Substitutions in a minibinder for a Halosegnis cupin domain-containing protein

The target is a cupin domain-containing protein from Halosegnis: MEKVSVADVEPGGMGAADRRGLTDALDASGLAINHYRVDPGEGLSGGLHTHMDQEEIFYVIEGEVTFTVGYDGDESVVLEAEEAIRFAPGEYQTSENTGDGEAAVIALGAPRESGDVRLPQPCPEGDSDNMQMQFGDDGMVLVCPECGTELDA

The starting minibinder is: RKYRALIFRIMINSFRLFLRAPGRDPRLEDVFEEVLEIIESFEGGVIVNARLDPEQGMAEVDFRMPKEDVEELRERLREFLEQQ

All structures and binding effects here are computed, not measured, and could be mistaken.

1. Are leucine in place of the binder's Ala5 and lysine in place of its Arg78 an upgrade over the parent, the best design so far? No, they are a predicted downgrade. In the parent, Ala5 in the first strand makes a backbone hydrogen bond with the target's Ala153, which Arg78 in the second helix only grazes. The variant has no reliable placement, so the cause stays open.

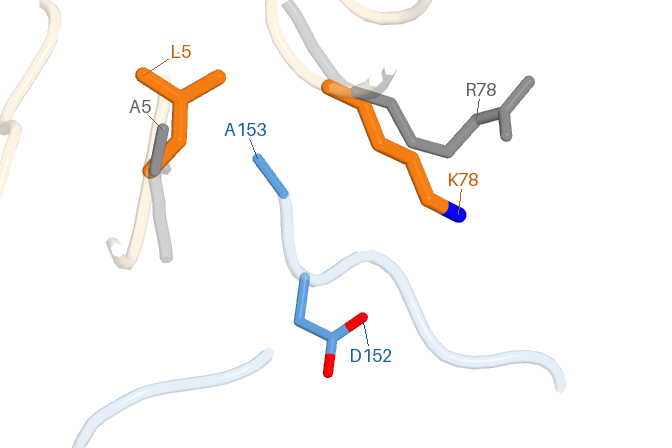
Leucine for Ala5 and lysine for Arg78 near the target's Asp152 and Ala153, with old side chains gray, new ones orange and target residues blue. Only one of the repeated predictions is pictured each time, with dashes for its possible hydrogen bonds; the text counts only contacts that most of the models share.

2. Does arginine in place of Ser14 retain, exceed or fall short of the parent's predicted binding? It far exceeds it. Ser14, in the second strand, has no stable contact, whereas the long, positive arginine forms a salt bridge with the target's Glu96. The binder's Arg16 also gains a hydrogen bond to the backbone of target Ser45. These gains apparently outweigh the loss of a salt bridge from binder Lys67 to target Asp72. This variant becomes the parent.

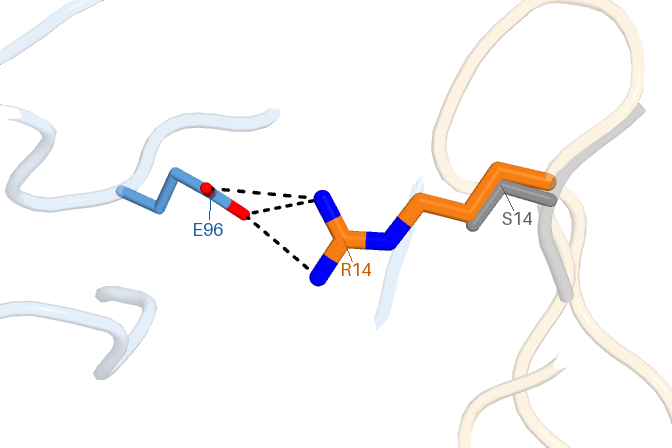
Arginine for Ser14, with the target's Glu96.

3. With asparagine in place of Arg9 and glutamine in place of Ile10, how does the binder compare with the parent? It is predicted to bind worse. Asn9 keeps the first strand's backbone hydrogen bond and packing with the target's Leu48, but drops arginine's links to target Tyr71 and Asp72. Gln10, like isoleucine, makes only glancing contact. The binder's Arg16 also lets go of the target backbone, so the cost cannot be assigned to one change.

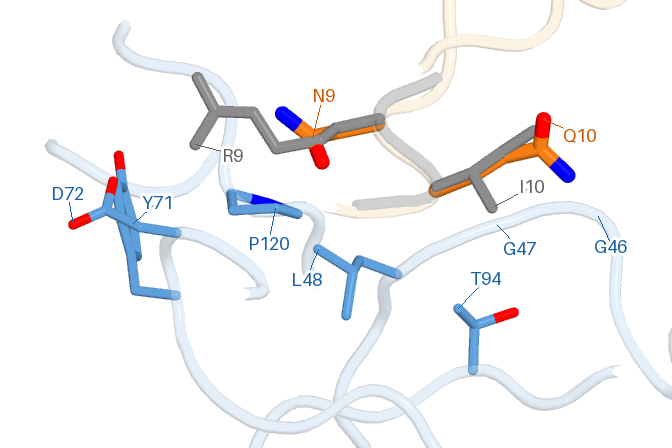
Asparagine for Arg9 and glutamine for Ile10, near the target's Leu48, Tyr71 and Asp72.

4. Are glycine in place of Met11 and lysine in place of Asn49 an upgrade? Yes, the prediction improves. Position 11 just brushes the target with either residue. In the third strand, Asn49 holds no contact, while the longer lysine donates a hydrogen bond to the backbone of target Gly41. That plausibly helps, though neither substitution is tested alone. Both carry forward.

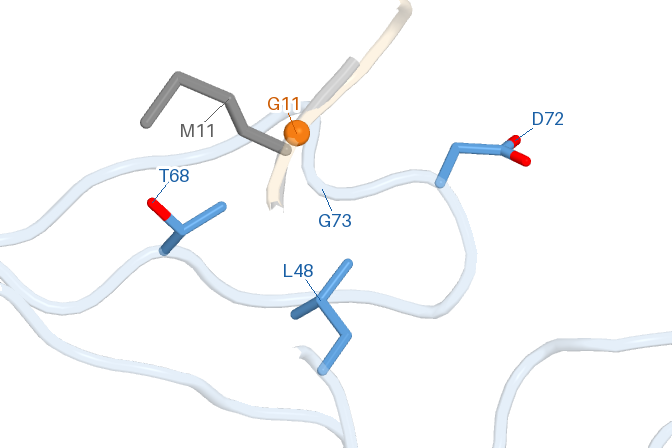
Glycine for Met11, near the target's Leu48, Thr68, Asp72 and Gly73.

5. Does a variant with tyrosine in place of Ile10 and phenylalanine in place of Arg51 match, exceed or fall short of the parent? Its predicted binding falls far short. Tyr10 turns light contact into packing against the target's Gly46, Gly47, Thr94 and Glu96, and hydrogen bonds to the backbone of its Ser95. Position 51 stays off the interface. The binder's Arg16 loses its bond to target Gly46, so the ring may crowd its neighbors, but the contacts hardly explain so large a drop.

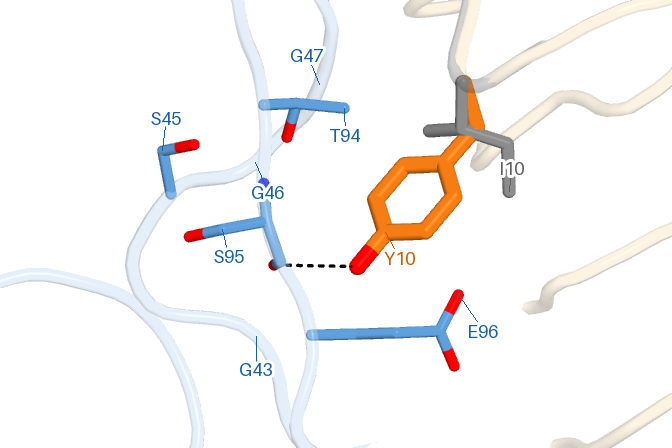
Tyrosine for Ile10, among the target's Gly46, Gly47, Thr94, Ser95 and Glu96.

6. How does the binder fare with tyrosine in place of both Arg4 and Phe8, and leucine in place of Met58? It is expected to bind far worse, and no trustworthy complex emerges. The parent's Arg4 pairs with the target's Asp138 and Asp152, its Phe8 lies against target Gly46, Gly47, Leu119 and Met140, and its Met58 makes no lasting contact. Losing a charge or pushing a hydroxyl into a nonpolar patch could each be costly.

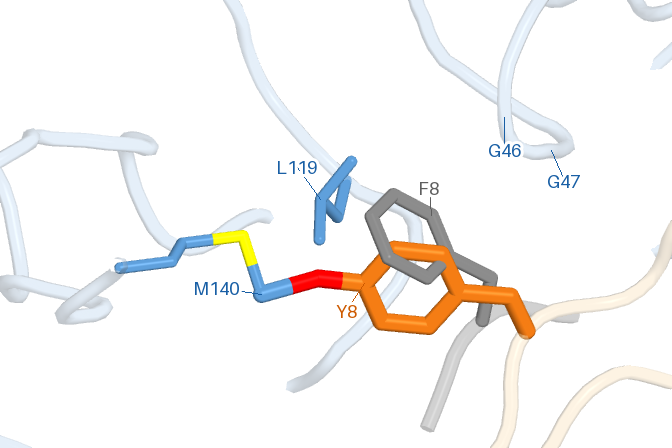
Tyrosine for Phe8, near the target's Gly46, Gly47, Leu119 and Met140.

7. Are leucine in place of Arg9, valine in place of Ile12 and arginine in place of the binder's Glu72 an upgrade? Yes, a predicted upgrade. Leu9 gives up the salt bridge to the target's Asp72 but still packs against that residue and Leu48, keeping the backbone bond to the latter. Loop residue Val12 rests on target Asp74 as isoleucine does, and binder position 72 stays clear. The binder's Lys49 gains a salt bridge with target Glu42. Position 9 evidently needs no charge, although credit cannot be divided. All three join the parent.

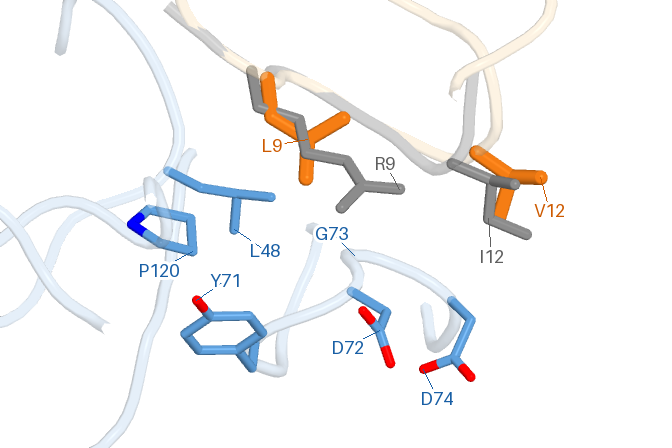
Leucine for Arg9 and valine for Ile12, beside the target's Leu48, Asp72 and Asp74.

8. Do asparagine in place of Phe18, threonine in place of Arg74 and glutamate in place of Arg78 retain, exceed or fall short of the parent's predicted binding? They fall short. The binder's Arg74 reaches from the second helix to hydrogen bond with the target's Gln121 and pack on its Leu151 and Ala153. Short threonine does neither, and Glu78 loses arginine's faint contact. The binder shifts, and position 18, in the second strand, trades target Gly46 for Ala153.

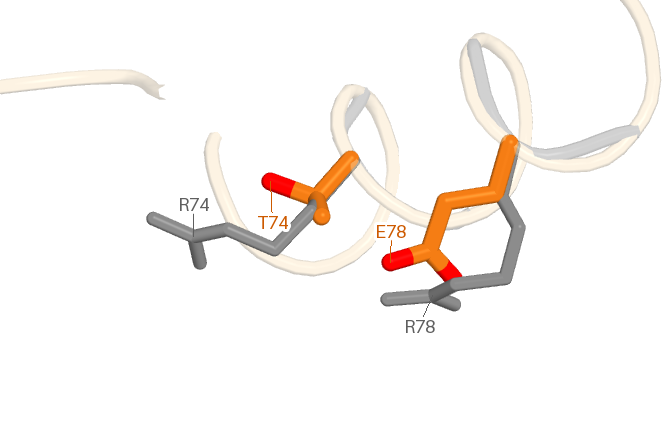
Threonine for Arg74 and glutamate for Arg78, with the old binder laid onto the new pose and no target residue close enough to draw.

9. Given methionine in place of Leu6, leucine in place of Phe8 and histidine in place of Arg16, how does the binder compare? Predicted binding is much worse. The binder moves, and Met6 lies on the target's Leu142 and Ala153 instead of its Met140 and Asp152. Leu8 only skims the patch that phenylalanine covers. His16, probably too short, loses arginine's hydrogen bonds to the backbone of target Ser45 and Gly46.

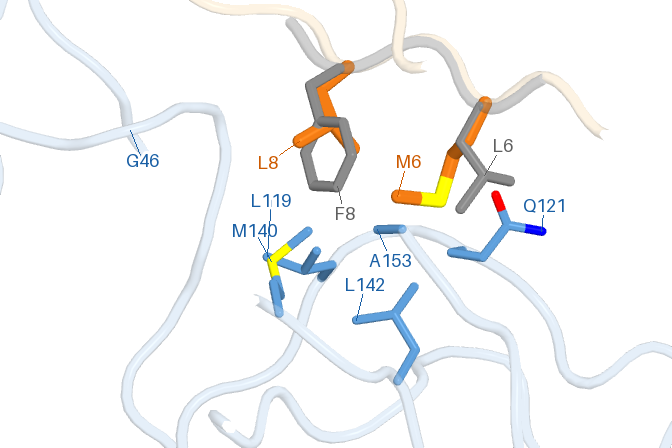
Methionine for Leu6 and leucine for Phe8 near the target's Leu119, Met140 and Leu142, with the old binder laid onto the new pose.

10. Are valine in place of Ile10 and alanine in place of Phe18 an upgrade? No, they are a large predicted downgrade. Val10 touches lightly, much like isoleucine, but Ala18 loses the ring's packing on the target's Gly46, and the pose shifts. Glycine leaves the backbone exposed for a flat ring to lie on, which may be what this variant misses.

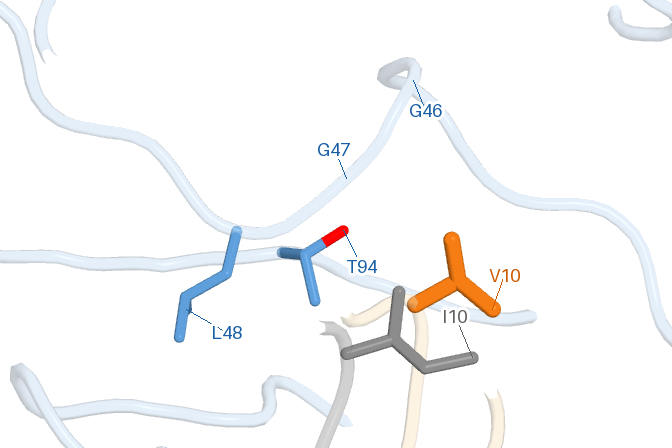
Valine for Ile10, near the target's Gly46, Gly47, Leu48 and Thr94.

11. Does a variant with proline in place of Leu9, leucine in place of Phe18 and lysine in place of Arg74 keep, exceed or fall short of the parent's binding? It is predicted to fall far short, with no dependable pose. Proline lacks a backbone NH and suits strands poorly, so it may disrupt pairing with the target's Leu48. The other substitutions remove the ring on target Gly46 and the arginine at target Gln121, and could also contribute.

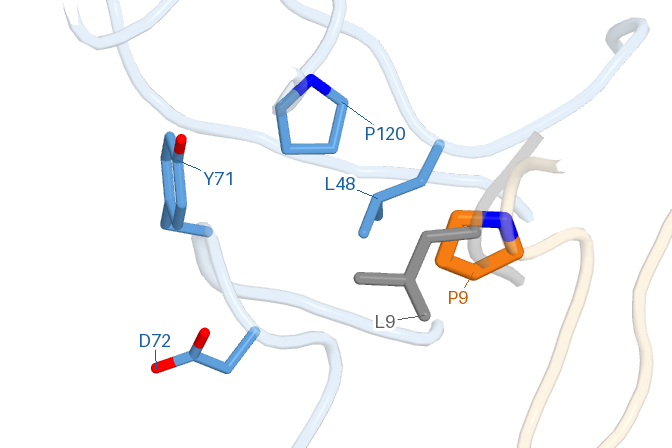
Proline for Leu9, near the target's Leu48, Tyr71 and Asp72.

12. What follows from proline in place of Val12, alanine in place of Phe18 and lysine in place of Arg20? Modelled binding is far worse than the parent's. Pro12 leaves the target's Asp74 and only grazes its Thr68, Ala18 again loses target Gly46, and binder Arg16 releases target Ser45. Lys20 sits closer against target Asp138 than arginine does, apparently without compensating.

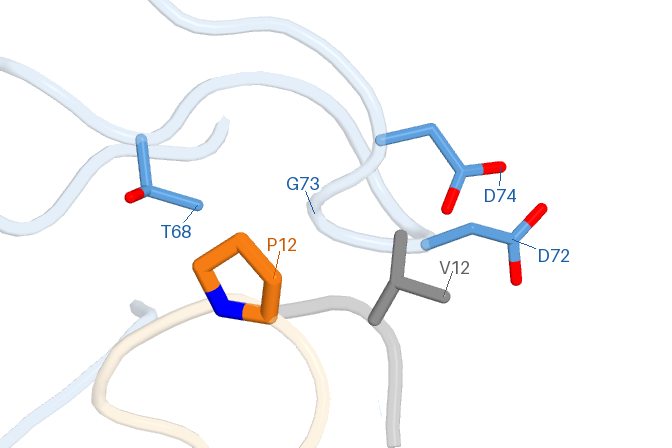
Proline for Val12, near the target's Thr68 and Asp74.

13. Are proline in place of Val12, glutamate in place of Gly23 and lysine in place of Glu55 an upgrade? No, they are a predicted downgrade. Pro12 again gives up the target's Asp74, while loop positions 23 and 55 stay out of contact. The binder's Arg74 also slips off target Leu151. Proline may restrict the loop, though indirect effects of the other substitutions remain possible.

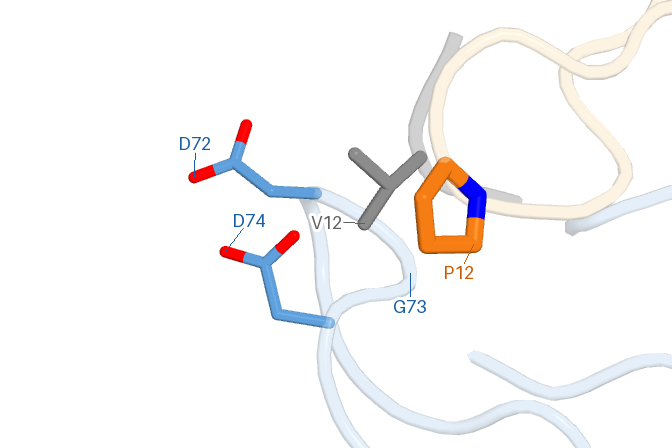
Proline for Val12, beside the target's Asp72, Gly73 and Asp74.

14. Do glutamate in place of Arg1, arginine in place of Lys49 and isoleucine in place of Leu77 retain, exceed or fall short of the parent's predicted binding? They fall far short. Glu1 loses the salt bridge with the target's Asp152 and could repel it. Arg49, though still positive, holds neither target Gly41 nor Glu42, and Ile77 loses a slight touch on target Ala153. The binder shifts, pulling its Phe8 off target Gly46 and Gly47.

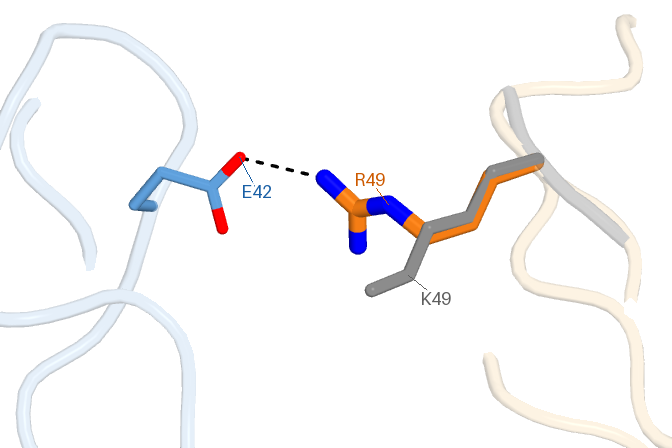
Arginine for Lys49 near the target's Glu42, with the old binder laid onto the new pose.

15. With leucine in place of Phe8 and tyrosine in place of Arg74, how does the binder compare? It is predicted to bind far worse. Of phenylalanine's partners, Leu8 packs only on the target's Leu119, and Tyr74 keeps none of arginine's contacts. The pose shifts, suggesting that one or both original side chains help seat the binder.

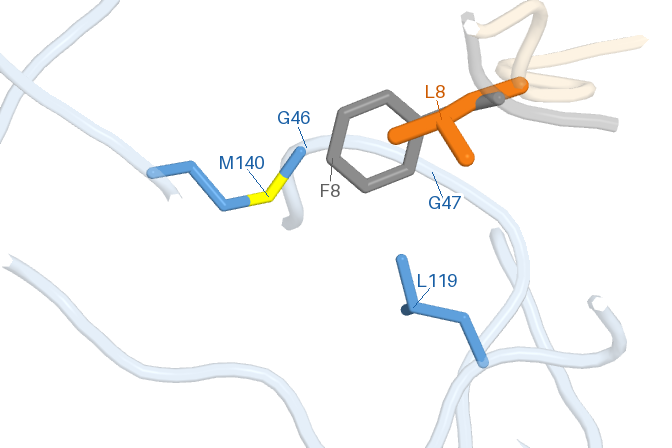
Leucine for Phe8, near the target's Gly46, Gly47, Leu119 and Met140.

16. Is leucine in place of Pro22 an upgrade? No, it is a sideways move in predicted binding. This loop position gains packing on the target's Asp138, while binder Lys49 loses its salt bridge with target Glu42. The changes may cancel, or both may matter little. The parent stays.

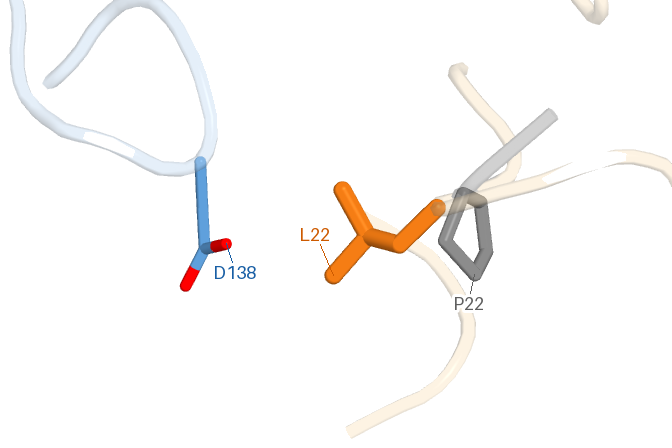
Leucine for Pro22, with the target's Asp138.

The best design is variant 7, predicted to bind far better than the start. It carries Leu9, Gly11, Val12, Arg14, Lys49 and Arg72: RKYRALIFLIGVNRFRLFLRAPGRDPRLEDVFEEVLEIIESFEGGVIVKARLDPEQGMAEVDFRMPKEDVERLRERLREFLEQQ

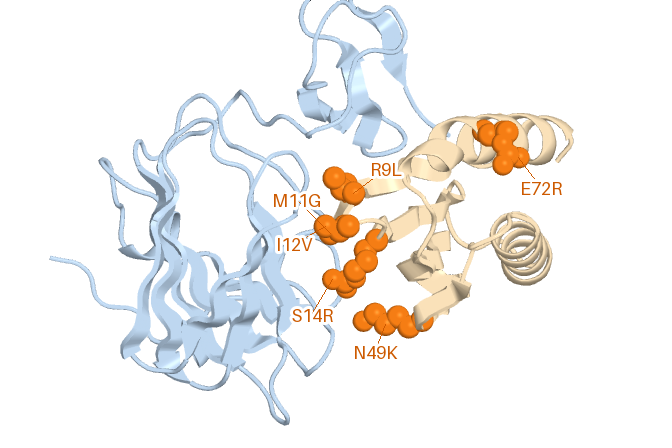
The final complex, with the target pale blue, the binder pale orange and side chains that differ from the start as orange spheres.

The predictions favor a binder whose first strand bonds to the target backbone, through positions 5 and 9 to target Ala153 and Leu48. Along it, they favor nonpolar side chains: Leu6 on target Met140, Phe8 across target Gly46, Gly47, Leu119 and Met140, and leucine at 9. Binder Phe18 adds a ring on target Gly46, and binder Val12 rests on target Asp74.

Around these, the predictions favor long, positive side chains. The clearest is binder Arg14 facing target Glu96, the only gain traced to a single substitution. Binder Arg1 and Arg4 meet target Asp152, binder Lys49 and Lys67 meet target Glu42 and Asp72, binder Arg16 bonds to the backbone of target Ser45 and Gly46, and binder Arg74 reaches target Gln121.

The predictions disfavor replacing the binder's Phe8, Ile10, Phe18 or Arg74, putting proline at 9 or 12, and reversing the charge at 1. Each of those changes comes with other substitutions, so these cautions are inferences.